Client: The target is a diguanylate cyclase domain-containing protein from Clostridium botulinum.

Target sequence: MNKQRCDISIIFIDVDYFKEYNDNYGHIEGDKVLMKIGKSIINVAKKYSGVVGRYGGDEFIVLLNKVETSELKVIAMEISKEINKLKIEREYSHISKYQTVSIGVASIIPKEEEKIEDLINYGDKALYKSRENGRDCIYVWGEDLK

Starting minibinder: GKEEAVKALKILKSVVSLFQKDFPELKGPDLDKLAKYDKKSVEEALKEIEKYDEKIKDKKKKRVLKILLAFINSVIELFDE

Co-folded model of the target and the binder:
């Protein structure tokens, strides 16, 4: 079992079925949802000295530095839990009565042959897998995928 | 606040260093501006990186650069909070 401190880690977070949310509730309500979700992500990320960015309309990205591999999934689970606590109603969702997120996690050690493009690609693949497997879940590259 | 923005910039600088290592086409001036730790210098770096983004055709490199831009924009907003 290797407990390895990763130099650079990334957490990709997509808001599940957000286009449908906007279609049902309108863009003003959708923007409010994104602000609430963003605040929850920032509050968790601050505990781990993480930087939060917003990519596109419904994707959030957390950059983490020098976090142990075993902690990455715990952090992602904390993010999901805090978003669930918002209890944002999804009347017509077939996966939950509350708004959920899908999460993909990846990390690299830059001194090895891995590059920043690999980090992004791994995170993208992990996020894709979480969405493919029914959303409202977390996949970690290397732990859950290769 | 400014203190939070500087902390975020220090972390972000390591990502920019990796980007420059992987893509030598992106020169050190952008990294130097981020190291000045002030809003105006970060905004100037943003504009320079945006010019580079316009020239990139490779979809994977473009996605990496756009993610970097998203973090830089978030840091600029931190200066304003």
């Amino acid at each position: 079992m290797n407990k390895q401190r990763c130099d650079i880690s990334i957490i990709f977070i997509d808001v599940d079925y957000f286009k449908e949310y906007n279609d049902n509730y309108g863009h003003i309500e959708g923007d409010k949802v994104l602000m609430k979700i963003g605040k929850s992500i920032i509050n968790v990320a601050k505990k781990y000295s993480g930087v939060v960015g917003r990519y596109g309309g419904d994707e959030f990205i957390v950059l983490l530095n020098k976090v142990e591999t075993s902690e990455l999934k715990v952090i992602a689970m904390e993010i999901s839990k805090e978003i669930n606590k918002l209890k944002i109603e999804r009347e017509y969702s077939h996966i939950s009565k509350y708004q959920t997120v899908s999460i993909g996690v990846a990390s690299i050690i830059p001194k090895e042959e891995e590059k920043i493009e690999d980090l992004i690609n791994y995170g993208d693949k992990a996020l894709y897998k979480s969405r493919e497997n029914g959303r409202d879940c977390i996949y970690v590259w290397g732990e859950d995928l290769k | 606040g400014k203190e939070e923005a500087v902390k975020a910039l220090k972390i972000l600088k390591s990502v920019v260093s990796l980007f420059q290592k992987d893509f030598p086409e992106l020169k050190g001036p952008d990294l130097d501006k981020l190291a000045k730790y002030d809003k105006k210098s970060v905004e100037e770096a943003l504009k320079e990186i945006e010019k580079y983004d316009e020239k990139i055709k490779d979809k994977k490199k473009k996605r990496v650069l756009k993610i970097l831009l998203a973090f830089i924009n978030s840091v600029i907003e931190l200066f304003d909070e």

Consultant: All structures and binding outcomes here are computational estimates, and none has been measured.

Client: What does tyrosine in place of the binder's Leu18 do?

Consultant: Predicted binding is about the same. This helix 1 position keeps the target's Ile8 and Pro110 and adds Ile116, but binder Asp22 now sits near the like-charged target Glu117. Only improvements carry forward, so the starting design remains the running best.

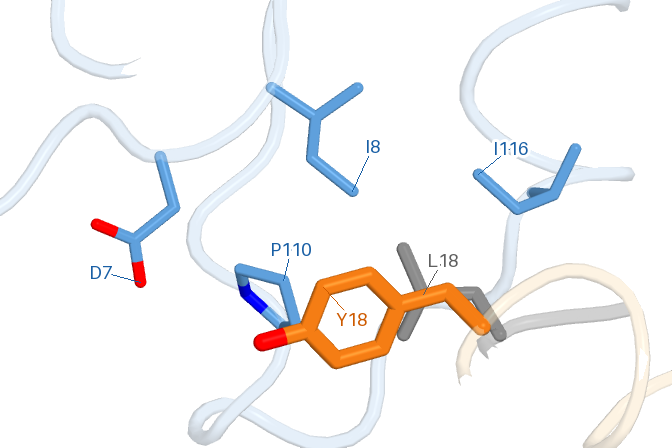
Tyrosine (orange) in place of Leu18 (gray), with target Ile8, Pro110 and Ile116 (blue). Dashes in these pictures mark polar contacts in a single prediction; the text counts only contacts that most of the models share.

Client: And methionine in place of Arg63, on helix 4?

Consultant: That is predicted to bind worse. Arginine forms salt bridges with the target's Glu59 and Asp124. Methionine trades them for nonpolar contacts, probably a poor exchange beside acidic residues.

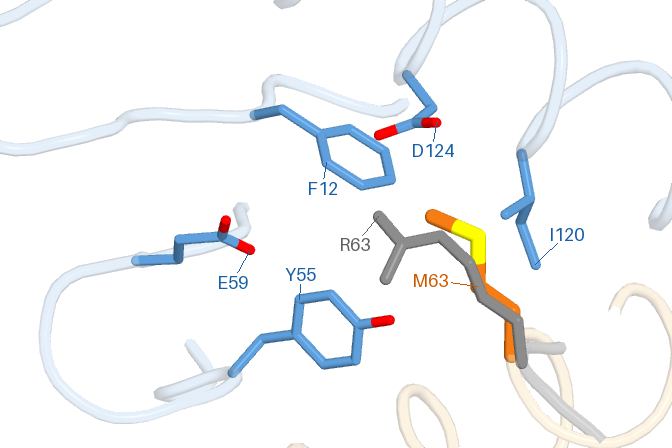
Methionine in place of Arg63, with target Phe12, Glu59 and Asp124.

Client: What about leucine in place of Ala70 and asparagine in place of Ser74?

Consultant: The model sees little difference. On helix 4, leucine rests against target Gly53, Arg54 and Tyr55, while asparagine preserves serine's hydrogen bond to the target's Val52 backbone.

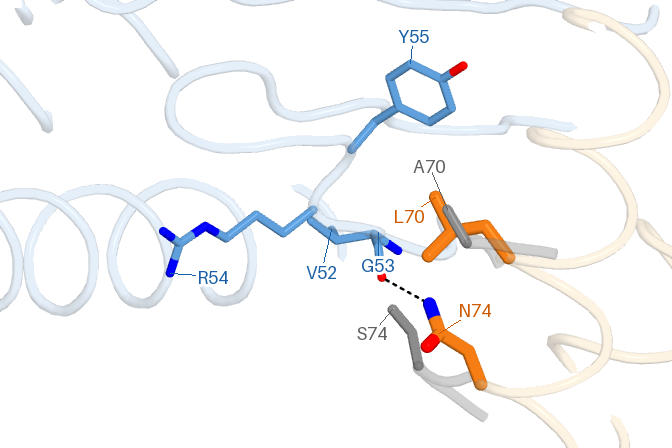
Leucine in place of Ala70 and asparagine in place of Ser74, with target Val52 through Tyr55.

Client: Arginine in place of Ala8, with valine in place of Leu18?

Consultant: Together they are predicted to diminish binding. Both helix 1 positions keep their partners, with arginine adding a hydrogen bond to the target's Gly50 backbone and valine reaching its Ile116. These contacts don't explain the decline, and neither mutation can be singled out.

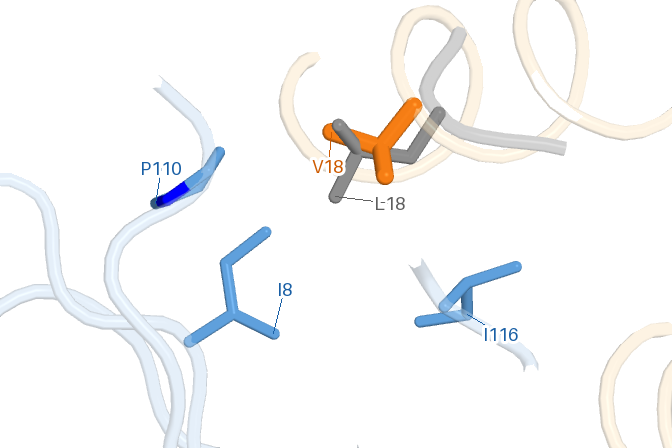
Valine in place of Leu18, with target Ile8, Pro110 and Ile116.

Client: How does histidine in place of Arg63 fare?

Consultant: It is less likely to bind, by the model. Hydrogen bonds to target Tyr55 and Asp124 replace the salt bridges. Histidine is mostly neutral, so, as with methionine, the missing positive charge may be the cause.

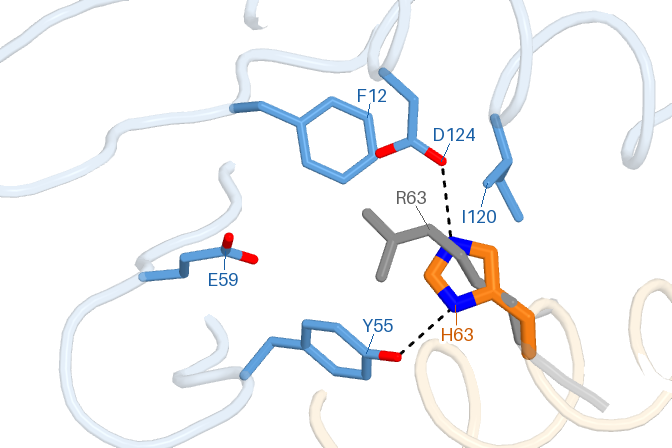
Histidine in place of Arg63, with target Tyr55, Glu59 and Asp124.

Client: And arginine in place of Lys21?

Consultant: This is predicted to boost binding and becomes the running best. The helix 1 lysine has no lasting partner, whereas arginine hydrogen-bonds to the target's Glu114 backbone. Its broad guanidinium group probably engages that loop more readily.

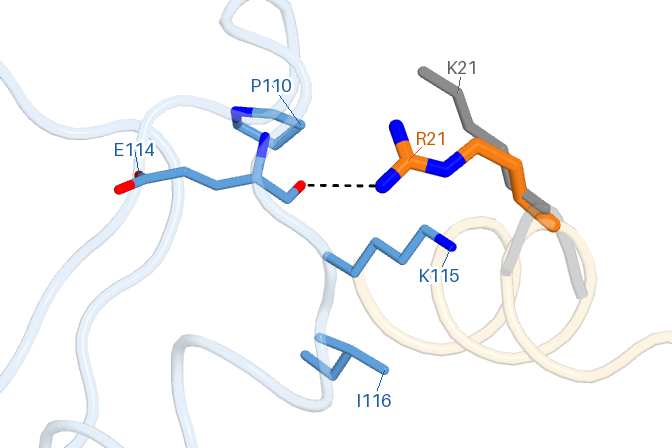
Arginine in place of Lys21, with target Glu114 and Lys115.

Client: What about asparagine in place of Ser74, this time alone?

Consultant: It is predicted to bind worse than the new running best. Asparagine keeps the backbone bond to target Val52 and also leans on that residue, so the local contacts offer no explanation. Elsewhere, binder Phe19 loses target Ile116.

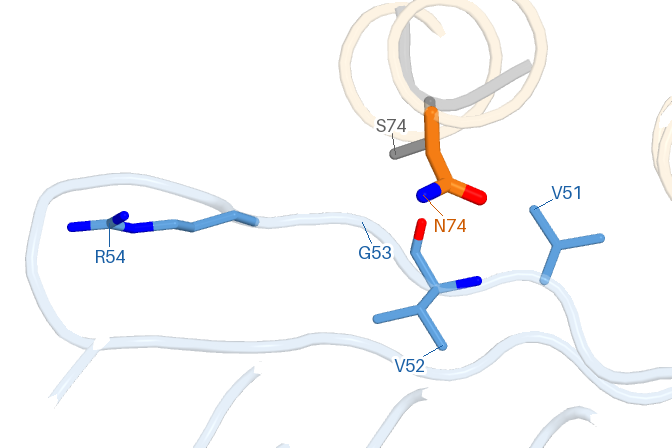
Asparagine in place of Ser74, with target Val51, Val52 and Gly53.

Client: Threonine in place of Ile11?

Consultant: By the model, this design is more likely to bind, so Thr11 joins Arg21 in the running best. On helix 1, isoleucine simply lies against target Ser49 and Val51. Threonine hydrogen-bonds to the Ser49 backbone while touching the target's Val51 and Leu63. Its hydroxyl and methyl seem to suit this partly polar spot, even though contacts elsewhere are lost, including binder Arg63's salt bridge to target Glu59.

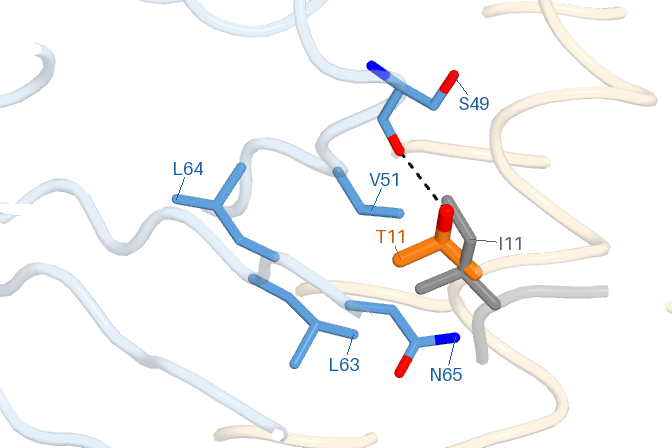
Threonine in place of Ile11, with target Ser49, Val51 and Leu63.

Client: What does arginine in place of Lys66 do?

Consultant: Predicted binding holds level. Either side chain extends from helix 4 onto target Tyr55, and the return of binder Arg63's bridge to target Glu59 brings no evident benefit.

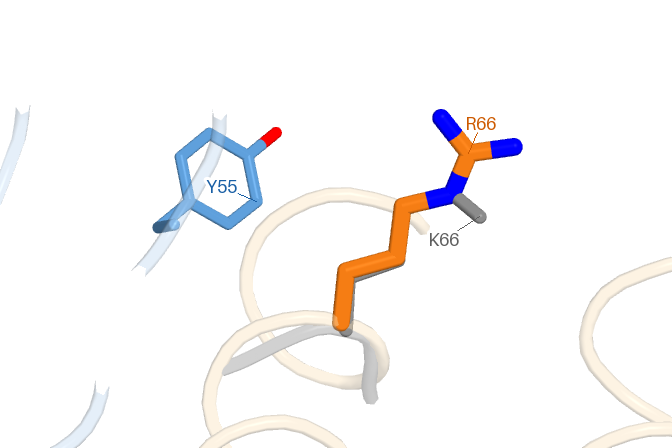
Arginine in place of Lys66, with target Tyr55.

Client: And valine in place of Phe71?

Consultant: That is predicted to diminish binding. From helix 4, phenylalanine covers Val51, Gly53, Ile61, Val62 and Leu63 on the target's strands. Valine retains only Val51 and Leu63 and may be too small for this hydrophobic patch.

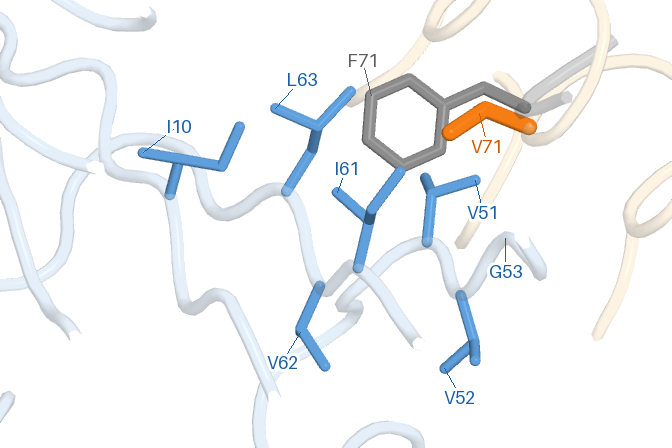
Valine in place of Phe71, with target Val51, Ile61 and Leu63.

Client: Phenylalanine in place of Arg21, plus tryptophan in place of Asp22?

Consultant: The pair is predicted to bind far worse. Helix 1 loses its hydrogen bonds to the backbone of target Glu114 and Ile116. Phenylalanine finds no stable partner, and tryptophan merely lies along that stretch. Bulk seems a poor substitute for those bonds, though each mutation's share is unknown.

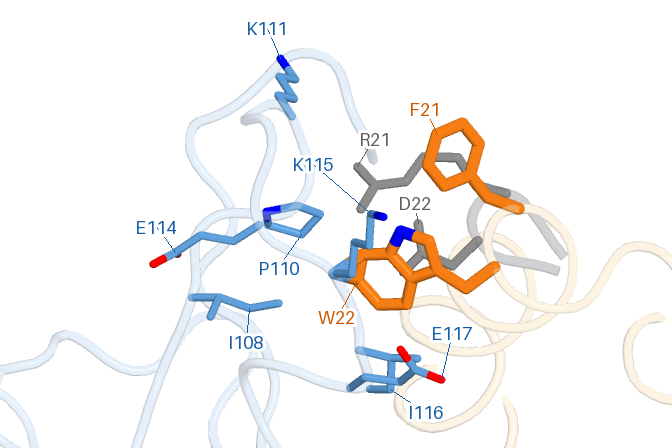
Phenylalanine in place of Arg21 and tryptophan in place of Asp22, with target Glu114, Lys115 and Ile116.

Client: How about phenylalanine in place of Glu4?

Consultant: Binding is less likely, by the model. The helix 1 glutamate only grazes target Lys46, while the ring settles against it. Removing a negative charge near that lysine may cost more than the contact gains.

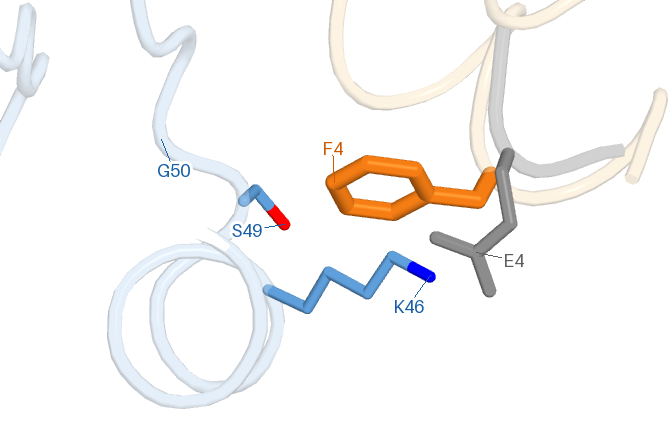
Phenylalanine in place of Glu4, with target Lys46.

Client: Lysine in place of Phe71?

Consultant: This design is predicted to bind far worse. The model cannot place it reliably, so there are no new contacts to read. Presumably the hydrophobic patch beneath the ring tolerates a buried charge poorly.

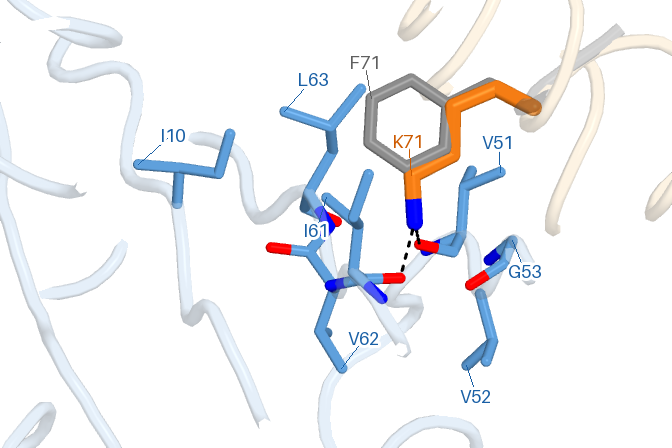
Lysine in place of Phe71, with target Val51, Ile61 and Leu63.

Client: What about lysine in place of Arg21 and glutamine in place of Arg63?

Consultant: The combination is predicted to diminish binding. Lysine bonds to the target backbone at Lys111 and Glu112 instead of Glu114, and glutamine gives up the salt bridge to target Asp124. Binder Asp22 also shifts its backbone bond from target Ile116 to Glu117. Any of these could contribute.

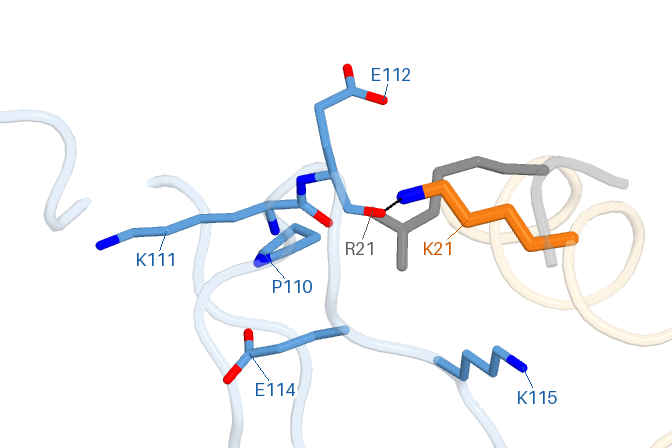
Lysine in place of Arg21, with target Lys111, Glu112 and Glu114.

Client: And leucine in place of Phe71?

Consultant: It is predicted to bind about as well, so phenylalanine stays. Leucine keeps only target Val51 and Leu63, just as valine does, so those contacts don't explain their different outcomes. Its larger hydrophobic volume may help.

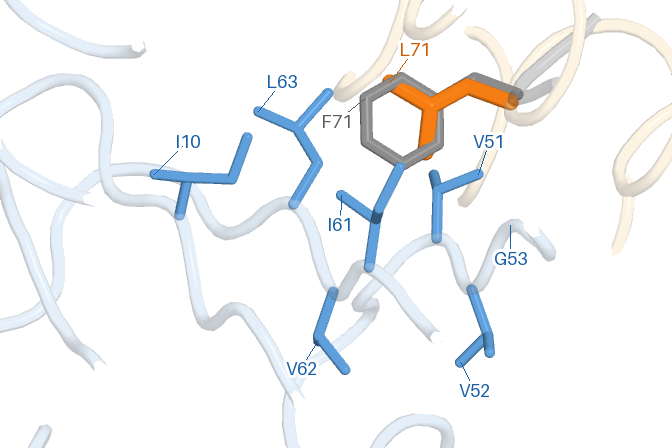
Leucine in place of Phe71, with target Val51, Ile61 and Leu63.

Client: Tyrosine in place of Asp22?

Consultant: The prediction is for worse binding. Tyrosine hydrogen-bonds to target Glu117 but loses aspartate's bond to the Ile116 backbone, and binder Leu18 parts from target Pro110 and Ile116. The ring may be too large to let helix 1 sit closely.

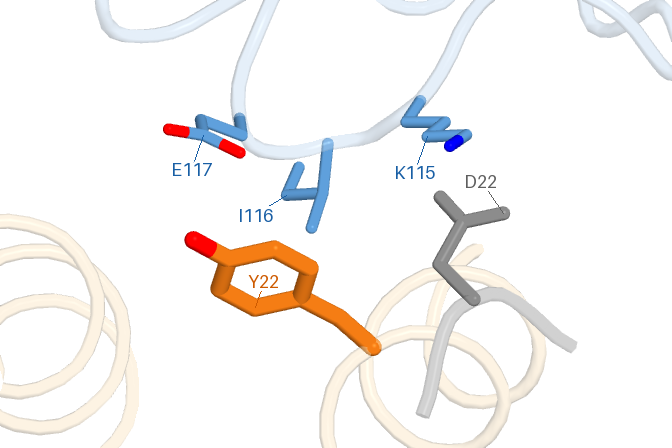
Tyrosine in place of Asp22, with target Lys115, Ile116 and Glu117.

Client: What does glutamate in place of Leu78 do?

Consultant: Modelled binding is essentially unchanged. The helix 4 leucine has no consistent partner, while glutamate forms a salt bridge with target Lys46. Competition from water may leave that pairing worth little.

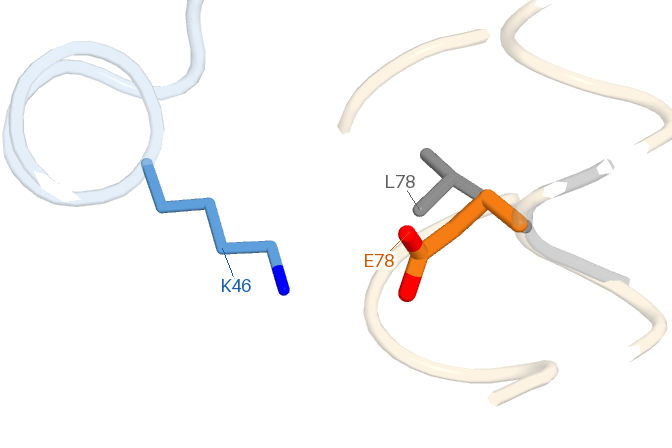
Glutamate in place of Leu78, with target Lys46.

Client: And leucine in place of Ile67?

Consultant: It is predicted to bind worse. This helix 4 position keeps target Phe12, Ile61 and Ile120 and adds Tyr55. However, binder Arg63 loses target Ile120, and binder Phe71 loses target Val62, suggesting that the altered branching unsettles its neighbors.

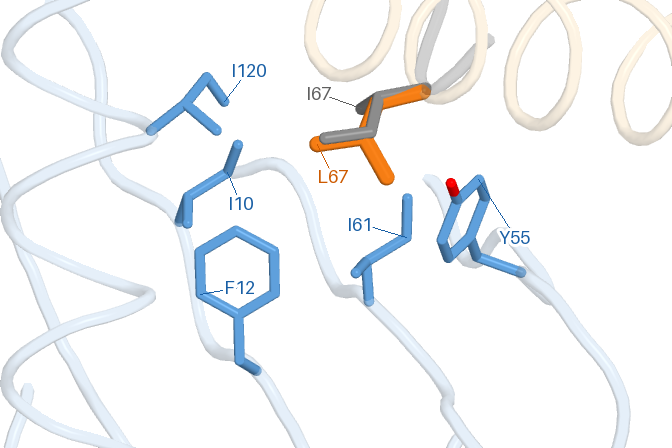
Leucine in place of Ile67, with target Phe12, Tyr55, Ile61 and Ile120.

Client: How about valine in place of Leu12 and phenylalanine in place of Val15?

Consultant: These helix 1 mutations are predicted to boost binding, and both enter the running best. Val12 settles onto target Val51, which leucine only brushes. Phe15 keeps target Leu63 and Ile116 and extends to Ile8 and Ile120, while binder Thr11 gains a backbone hydrogen bond to target Asn65. Fuller hydrophobic coverage is a plausible reason, but neither mutation can take the credit alone.

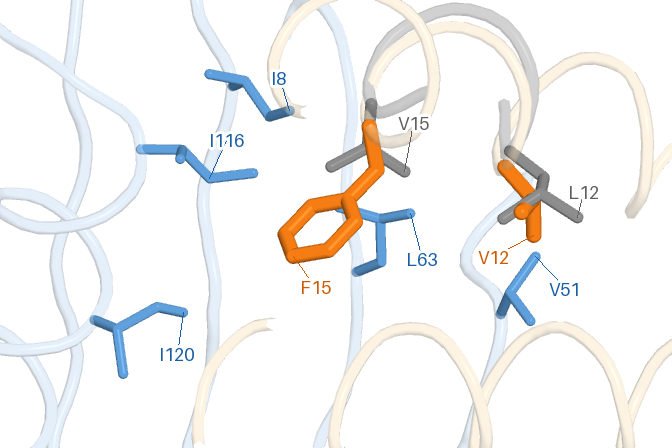
Valine in place of Leu12 and phenylalanine in place of Val15, with target Ile8, Val51, Leu63, Ile116 and Ile120.

Client: Which design is best overall?

Consultant: The one carrying Thr11, Val12, Phe15 and Arg21. It is predicted to bind far better than the start, with a confidently modelled interface.

Final sequence: GKEEAVKALKTVKSFVSLFQRDFPELKGPDLDKLAKYDKKSVEEALKEIEKYDEKIKDKKKKRVLKILLAFINSVIELFDE

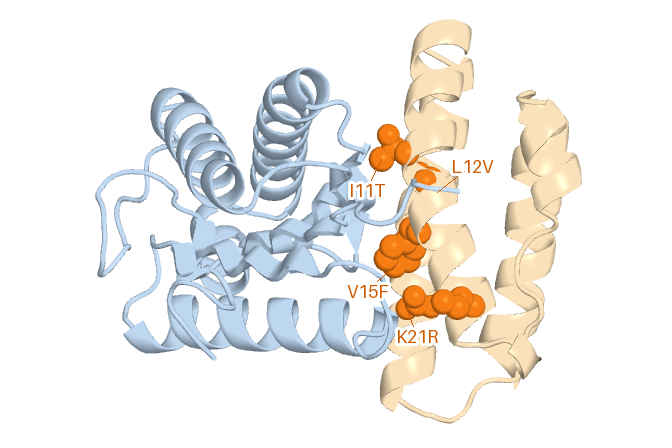
The final complex, with the target pale blue, the binder pale orange and the changed side chains as orange spheres.

Client: So what does this target want from a binder?

Consultant: The predictions favor hydrophobic side chains from helices 1 and 4 over the target's strands and its Ile116 and Ile120. On the binder, that means Phe15 paired with Val12, isoleucine at 67, and phenylalanine or leucine at 71, supported by Leu18 and Val64. Around that core, they favor hydrogen bonds to the target backbone from Thr11, Arg21, Asp22 and Ser74, and a positive Arg63 facing target Asp124.

They disfavor valine or lysine at binder position 71, neutral replacements at 63, and aromatic rings at 22 or 4. Extra contacts alone, as with Tyr18 or Glu78 on the binder, need not improve predicted binding.